# Designing a nanobody against a DUF4304 protein

The target is a DUF4304 domain-containing protein from Bacteroidota, and the sequence used here may represent one domain of it.

Target sequence: MMTMLSNDVLKHFGFLVNEFGFVKLPEYHYVREIHNEFAGGGMIIKLTYDGGFWLNILVPKFDISPILNGEKRTVDYDNSLFKVYDLGNLDLDKKIYNAVSIENFSEKELWYYARLLRENPEILKGDLRKLKWKFWLLKKLRLR

The binder is a nanobody, numbered sequentially along its chain rather than by an antibody scheme.

Starting design: EVQLVESGGGLVQAGGSLRLSCVASGINIEYHILAWYRQPPGNERDWVATIFDGTTYYADSVKGRFTVSRDNAKNTLYLQMNSLEPEDTATYYCWDDDYDIWGQGTLVTVSS

Here is the predicted structure of the unmutated complex.
Amino acid sequence: MMTMLSNDVLKHFGFLVNEFGFVKLPEYHYVREIHNEFAGGGMIIKLTYDGGFWLNILVPKFDISPILNGEKRTVDYDNSLFKVYDLGNLDLDKKIYNAVSIENFSEKELWYYARLLRENPEILKGDLRKLKWKFWLLKKLRLR
Amino acid sequence: EVQLVESGGGLVQAGGSLRLSCVASGINIEYHILAWYRQPPGNERDWVATIFDGTTYYADSVKGRFTVSRDNAKNTLYLQMNSLEPEDTATYYCWDDDYDIWGQGTLVTVSS
Repeated sequence: MMTMLSNDVLKHFGFLVNEFGFVKLPEYHYVREIHNEFAGGGMIIKLTYDGGFWLNILVPKFDISPILNGEKRTVDYDNSLFKVYDLGNLDLDKKIYNAVSIENFSEKELWYYARLLRENPEILKGDLRKLKWKFWLLKKLRLR
Repeated sequence: EVQLVESGGGLVQAGGSLRLSCVASGINIEYHILAWYRQPPGNERDWVATIFDGTTYYADSVKGRFTVSRDNAKNTLYLQMNSLEPEDTATYYCWDDDYDIWGQGTLVTVSS
């Protein structure tokens, strides 16, 4: 039933599997949310849909074998067991976002998030230095 | 188990120096964002200094007096505190931003 949404996710994020060796975890529903997750590079890239997409990079503080084996899902764990980077907290590049001619709002969000990852391939190889620093600075600015 | 343990606090006269240490166990801190915070008596915890990937940042109140550094071989974070003032009196805490964990704190008292 969700083939159009699942196809759009694979269209825009399939490069994680094909180019960076990520493993696509099975799509699942939790409450009203639809979750699509890719594991690789020491992290989980998690797309959540609930009327729109948002993307989190989850860095686990524990062995994720139960998640990889299909025994557990990321939502089954306390969020404190991950370091979480919510890419929706980054400033939107409105010039780029508004210039693309994708009419479907949800697909446009997927395209934009996929572009953010493609522009920063070091993240996908497990080098989170720039990402960590960006989020630390954002945290410091909000506390001021 | 992941742990941060501070040491090196104590009583020092104004104008003096102390070096604080924070030893990490159960994790490798080399590529982590690490920070020092301090909590003056009866006050909120304040940011002091951060080190990440060779870059250091300092609160205005400690610039030029405090130096944060790291020894990866010892898995240890340091805070060198010089020209100490009574206003530097606080419990000093080590923070690992990657793991969202605190040490237990070490008390620094600067007497006039």

The site centres on a helical stretch of the target, where Trp133 and Trp136 lie among Arg129, Lys132, Lys139 and Lys140. It extends to Lys83 on a strand and Lys61 in a loop. The nanobody's CDR1 and CDR2 loops face the helix, while CDR3 reaches toward Lys61 and Lys83. All structures and binding changes described here are computed predictions, not experimental observations.

## The CDR2 turn and the CDR3 loop

The first mutant changes the binder's Gly54 to Glu, and its predicted grip on the target is about as tight as before. Neither residue makes a lasting contact from this CDR2 position. An acid might seem suited to such a basic site, but here it finds no partner. Gly54 stays.

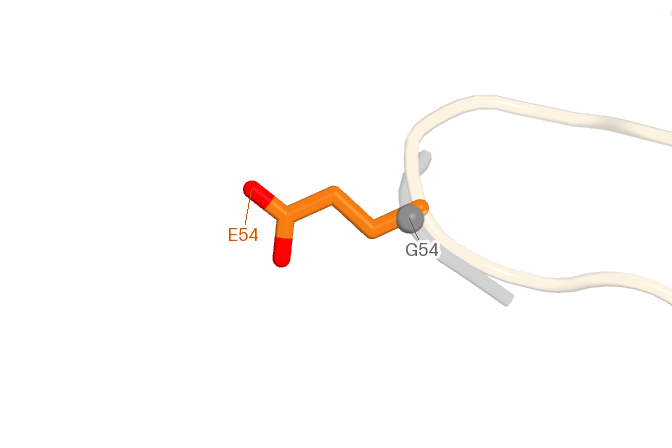
Gly54 to Glu, with no target residue near enough to draw; close-ups show old side chains in gray, new ones in orange and target residues in blue. The close-ups each come from a single predicted structure, whose polar contacts are dashed; the discussion ignores those that don't recur across predictions.

The predicted effect of Asp97 to Glu is that binding becomes much weaker. In CDR3, Asp97 forms salt bridges with the target's Lys83 and Lys139, as well as a backbone hydrogen bond to Lys83. The mutant cannot be placed reliably on the target. Since glutamate keeps the charge, its extra methylene probably spoils the fit between the lysines. Asp97 is retained.

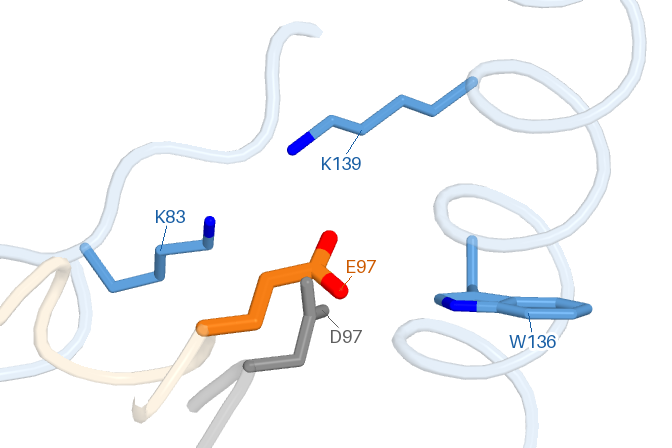
Asp97 to Glu, beside the target's Lys83, Trp136 and Lys139.

Tyr99 to Trp and Asp100 to Glu, placed together in CDR3, shift predicted binding favorably. Like the tyrosine, Trp99 lies against the target's Lys61 and makes a backbone hydrogen bond to it. Glu100 preserves the salt bridges to Lys61 and Lys83, and its longer chain also rests along Lys83. Elsewhere, the binder's Ala35, Tyr37 and Trp95 close in on the target's Trp136, although Asp98 loses its packing against Lys132. A snugger seating may explain the gain, but neither change can be credited alone. This mutant becomes the best design so far.

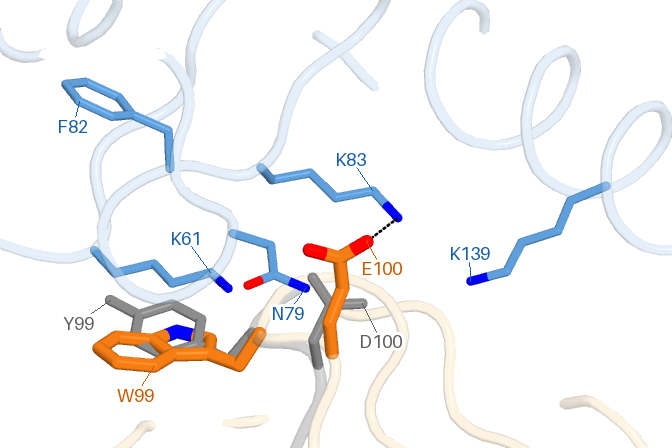
Tyr99 to Trp and Asp100 to Glu, near the target's Lys61, Phe82, Lys83 and Lys139.

## The surface facing Trp133 and Trp136

For Ile33 to Ser combined with Phe52 to Tyr, the model suggests severely hindered recognition of the target. Ile33 in CDR1 nestles against the target's Lys132, Trp133 and Trp136, while Phe52 in CDR2 covers Arg129, Lys132 and Trp133. No dependable complex emerges for the mutant. Serine removes nonpolar surface and tyrosine adds a hydroxyl that may be hard to accommodate, so either could be responsible. Both changes are dropped.

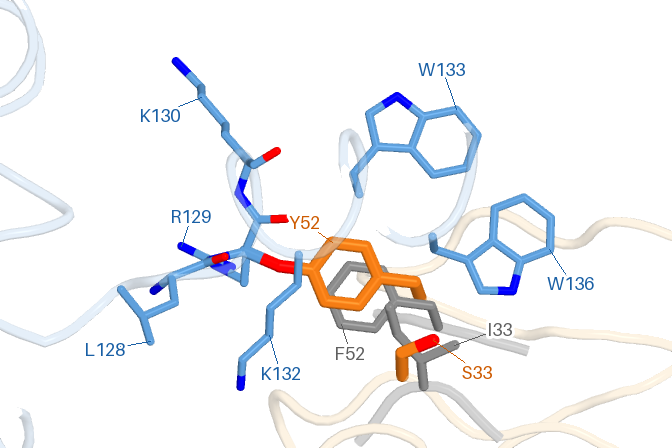
Ile33 to Ser and Phe52 to Tyr, facing the target's Arg129, Lys132, Trp133 and Trp136.

The next mutant carries Ile33 to Tyr, Asp53 to Asn, Tyr57 to Trp and Trp95 to Phe, and the model estimates that binding is greatly diminished. The changes enlarge the binder's side chains beside the target's Trp133, shrink a ring that touches Trp136, and remove the charge paired with Arg129. Crowding is plausible, but the mutant's position on the target is too uncertain to identify a cause. None is kept.

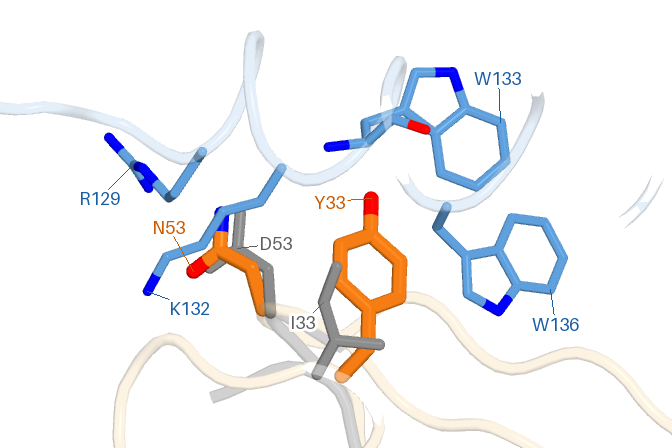
Ile33 to Tyr and Asp53 to Asn, with the target's Arg129, Lys132, Trp133 and Trp136.

Grafting Ile33 to Val alone onto the best design so far loosens its predicted grip. Valine, one carbon smaller, still meets the target's Lys132 and Trp136 but no longer reaches Trp133. The binder's Ala35, Tyr37 and Trp95 also part from Trp136, while Tyr57 gains contact with that ring and Asp98 with Lys132. The extra carbon of isoleucine appears to help seat the helix in this background, and Ile33 stays.

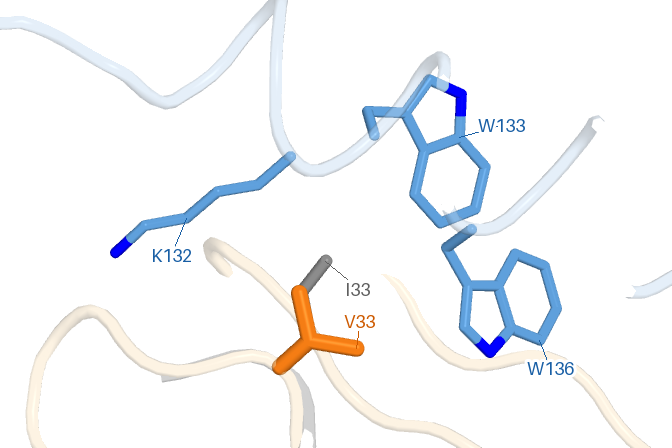
Ile33 to Val, against the target's Lys132, Trp133 and Trp136.

With Tyr57 to Glu, the modelled grip on the target is tighter than before. The CDR2 glutamate lies against the target's Trp133 just as the tyrosine does, so this contact needs no aromatic ring. The binder's Asp98 also recovers its packing against Lys132. An added negative charge near the target's Lys140 may help, although no steady salt bridge appears in this mutant. It becomes the best design so far.

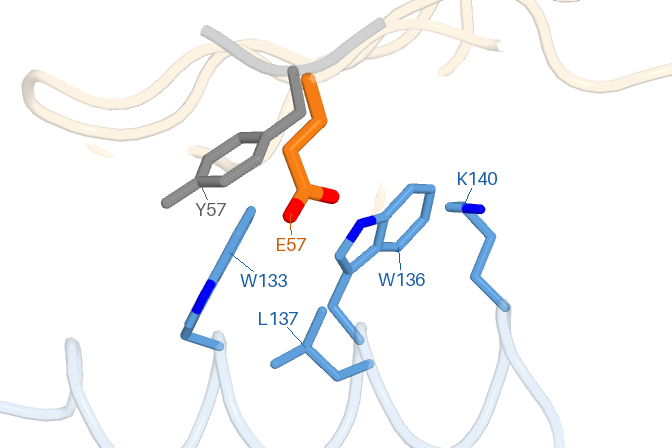
Tyr57 to Glu, near the target's Trp133, Trp136, Leu137 and Lys140.

The expected effect of His32 to Asp together with Ile33 to Val is that binding gets neither stronger nor weaker. His32 has no lasting contact, and Asp32 only grazes the target's Lys132. Val33 again misses Trp133, while the binder's Thr50 gains a hydrogen bond to Trp136. That bond or the new charge may offset the smaller side chain, but the background now includes Glu57, so the comparison with valine alone is imperfect. Neither change is carried forward.

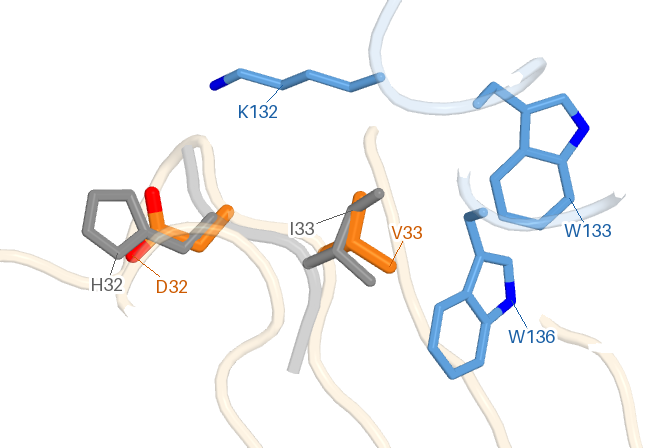
His32 to Asp and Ile33 to Val, with the target's Lys132, Trp133 and Trp136.

Tyr31 to Lys, Thr50 to Asn, Asp53 to Thr and Thr56 to Leu, placed together in the best design so far, shift predicted binding favorably. Thr50 touches both Trp133 and Trp136 of the target, whereas Asn50 lies against Trp136 and hydrogen-bonds to it. Lys31 gives up the backbone hydrogen bond from position 31 to Lys132, Thr53 abandons the salt bridge with Arg129, and position 56 remains out of contact.

The binder's framework also shifts its hold. Tyr37 hydrogen-bonds to the backbone of the target's Lys140, and Glu44 pairs with Arg144, while Trp47 leaves Trp136 and Glu100 loses its bridge to Lys61. The new contacts seem to outweigh the losses, though no single change is isolated. All four are carried forward in the new best design so far.

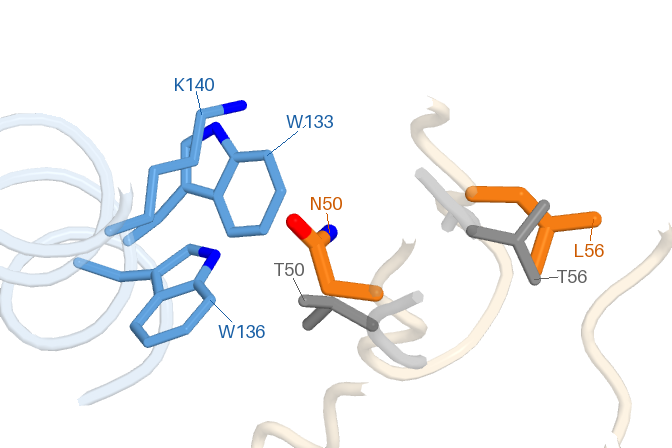
Thr50 to Asn and Thr56 to Leu, with the target's Trp133, Trp136 and Lys140.

## Around Lys132, Trp136 and Lys139

For Asp98 to Asn, the model suggests that recognition of the target is strongly hindered. Asp98 in CDR3 rests against the target's Lys132 and forms a salt bridge with it. Asparagine is similar in size but neutral, and it merely brushes Lys61, Lys83 and Lys132. The binder's Phe52 loses contact with Lys132 and Asp97 its packing against Lys139, although Glu100 regains its bridge to Lys61. The charge at position 98 therefore seems to steady its neighbours too. Asp98 is retained.

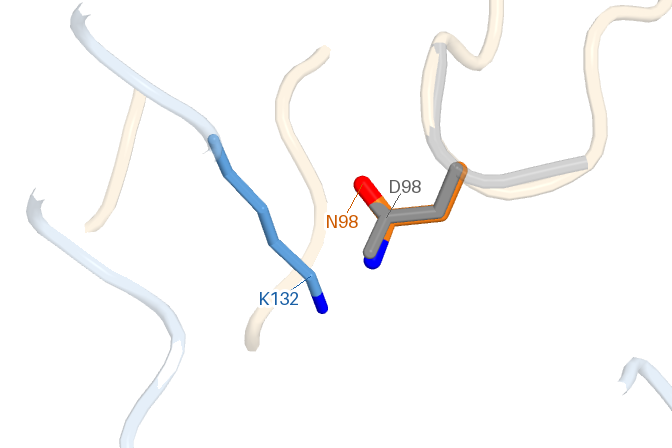
Asp98 to Asn, beside the target's Lys132.

With Ile33 to Trp, Asn50 to Phe, Phe52 to Trp and Thr55 to Tyr, the model estimates a steep fall in binding. The original binder residues all touch the target's Trp133 or Trp136, and each replacement is bulkier. Phenylalanine also cannot supply the hydrogen bond of Asn50. The model finds no convincing arrangement, perhaps because so many large rings overfill the space against the helix. The changes are set aside.

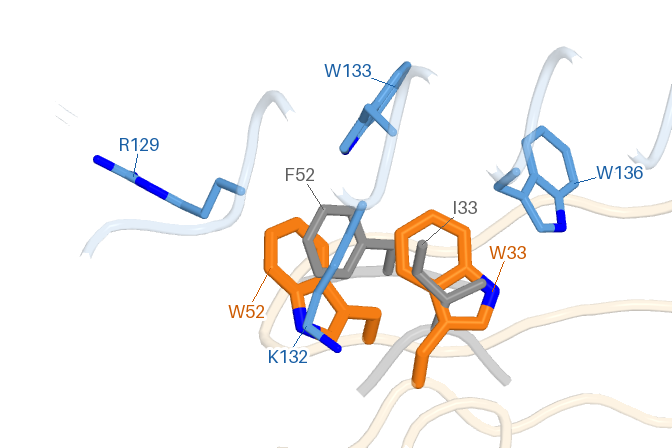
Ile33 to Trp and Phe52 to Trp, facing the target's Arg129, Lys132, Trp133 and Trp136.

Grafting Glu57 to Met and Asp97 to Tyr onto the best design so far is predicted to loosen its grip greatly. In that design, Glu57 has a salt bridge to the target's Lys140, and Asp97 bridges Lys83 and Lys139 while touching Trp136. The mutant has no trustworthy placement. Both replacements remove a paired charge, and tyrosine adds bulk where even glutamate fares poorly, though their separate effects are unknown. Both acids stay.

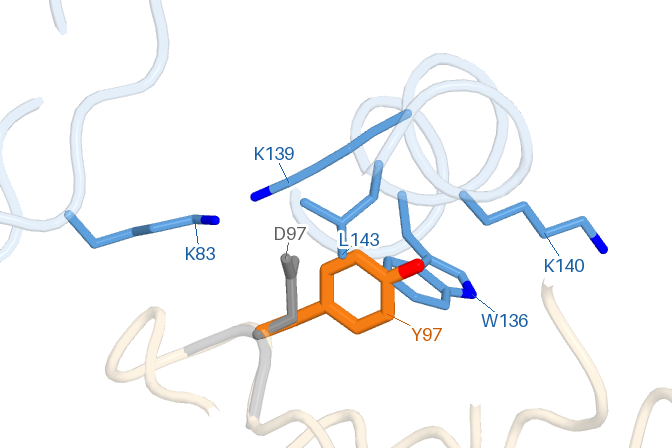
Asp97 to Tyr, laid onto the earlier design's pose near the target's Lys83, Trp136, Lys139 and Lys140.

With Asn50 to Asp, the predicted grip is far looser than before. The amide of Asn50 hydrogen-bonds to the target's Trp136, and the mutant yields no reliable complex. Aspartate has almost the same shape, so the likely problem is a charge partly buried against the indole ring. Neutral threonine, by comparison, supports the modelled complex in earlier designs. Asn50 is kept.

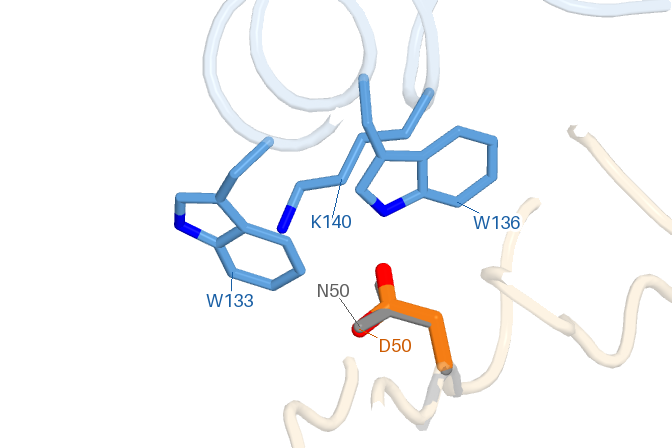
Asn50 to Asp, laid onto the earlier design's pose beside the target's Trp133, Trp136 and Lys140.

With Asn50 to Ile, Phe52 to Leu, Asp98 to Leu and Trp99 to Phe, the predicted effect is much weaker binding. These changes remove the hydrogen bond to the target's Trp136 and the salt bridge to Lys132, and shrink the side chains against Trp133 and Lys61. How the mutant would sit is unresolved. Losing the charge at position 98 could be enough, as the asparagine mutant suggests, but the other changes may contribute. None is adopted.

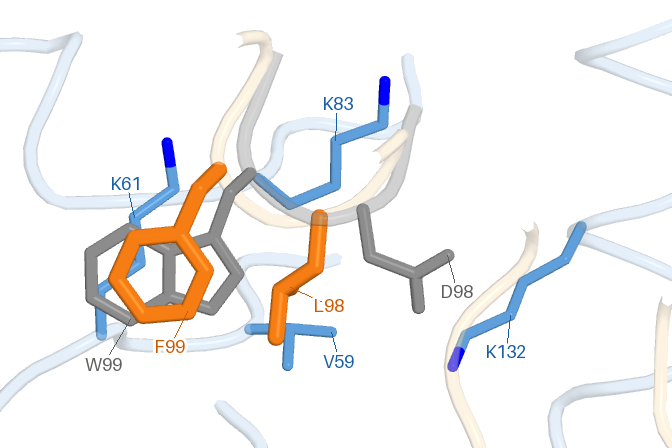
Asp98 to Leu and Trp99 to Phe, near the target's Lys61, Lys83 and Lys132.

Asn50 to Val and Asp97 to Thr, placed in the best design so far, shift predicted binding very unfavorably. Val50 touches the target's Trp133 and Trp136, but its side chain cannot hydrogen-bond. Thr97 keeps only the backbone hydrogen bond to Lys83. The binder's Glu100 also loses its bridge to Lys139, and Trp95 leaves Trp136 as Trp47 returns to it. Nonpolar contact apparently cannot replace the lost polar interactions, and both changes are dropped.

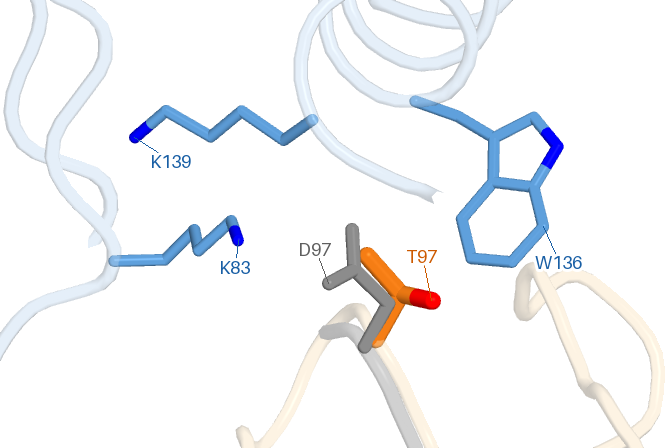
Asp97 to Thr, with the target's Lys83, Trp136 and Lys139.

## The interface as a whole

The best design overall combines Tyr31 to Lys, Thr50 to Asn, Asp53 to Thr, Thr56 to Leu, Tyr57 to Glu, Tyr99 to Trp and Asp100 to Glu. It is predicted to bind far better than the starting design, with a confidently modelled interface.

Final design: EVQLVESGGGLVQAGGSLRLSCVASGINIEKHILAWYRQPPGNERDWVANIFTGTLEYADSVKGRFTVSRDNAKNTLYLQMNSLEPEDTATYYCWDDDWEIWGQGTLVTVSS

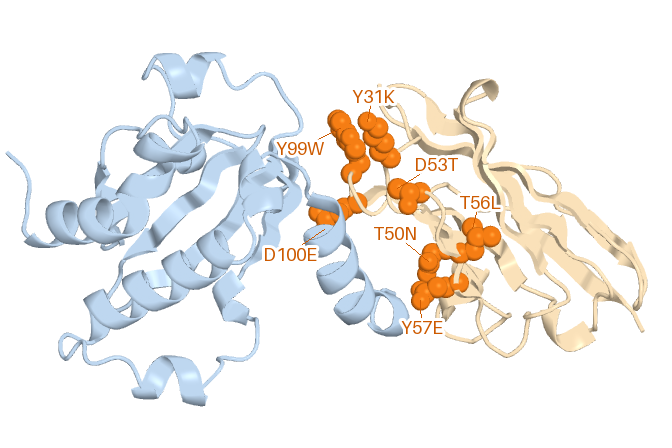
The final complex, with the target in pale blue, the binder in pale orange and side chains that differ from the start as orange spheres.

The predictions favor a close-fitting surface against the target's Trp133 and Trp136. The binder provides it with aliphatic Ile33, aromatic Phe52 and a neutral hydrogen-bonding residue, Asn50, supported by Ala35, Tyr37 and Trp95.

Around this core, they favor acids that meet particular lysines: a short aspartate at 97 for Lys83 and Lys139, a charged aspartate at 98 for Lys132, and glutamates at 57 for Lys140 and at 100 for Lys83 and Lys139. At the edges, Trp99 covers the target's Lys61, and the framework's Glu44 and Asp46 pair with Arg144.

The predictions argue against lengthening Asp97, neutralizing Asp98, putting a negative charge at position 50, or crowding the helix with several large rings. An acid without a partner, as at position 54, brings no predicted benefit.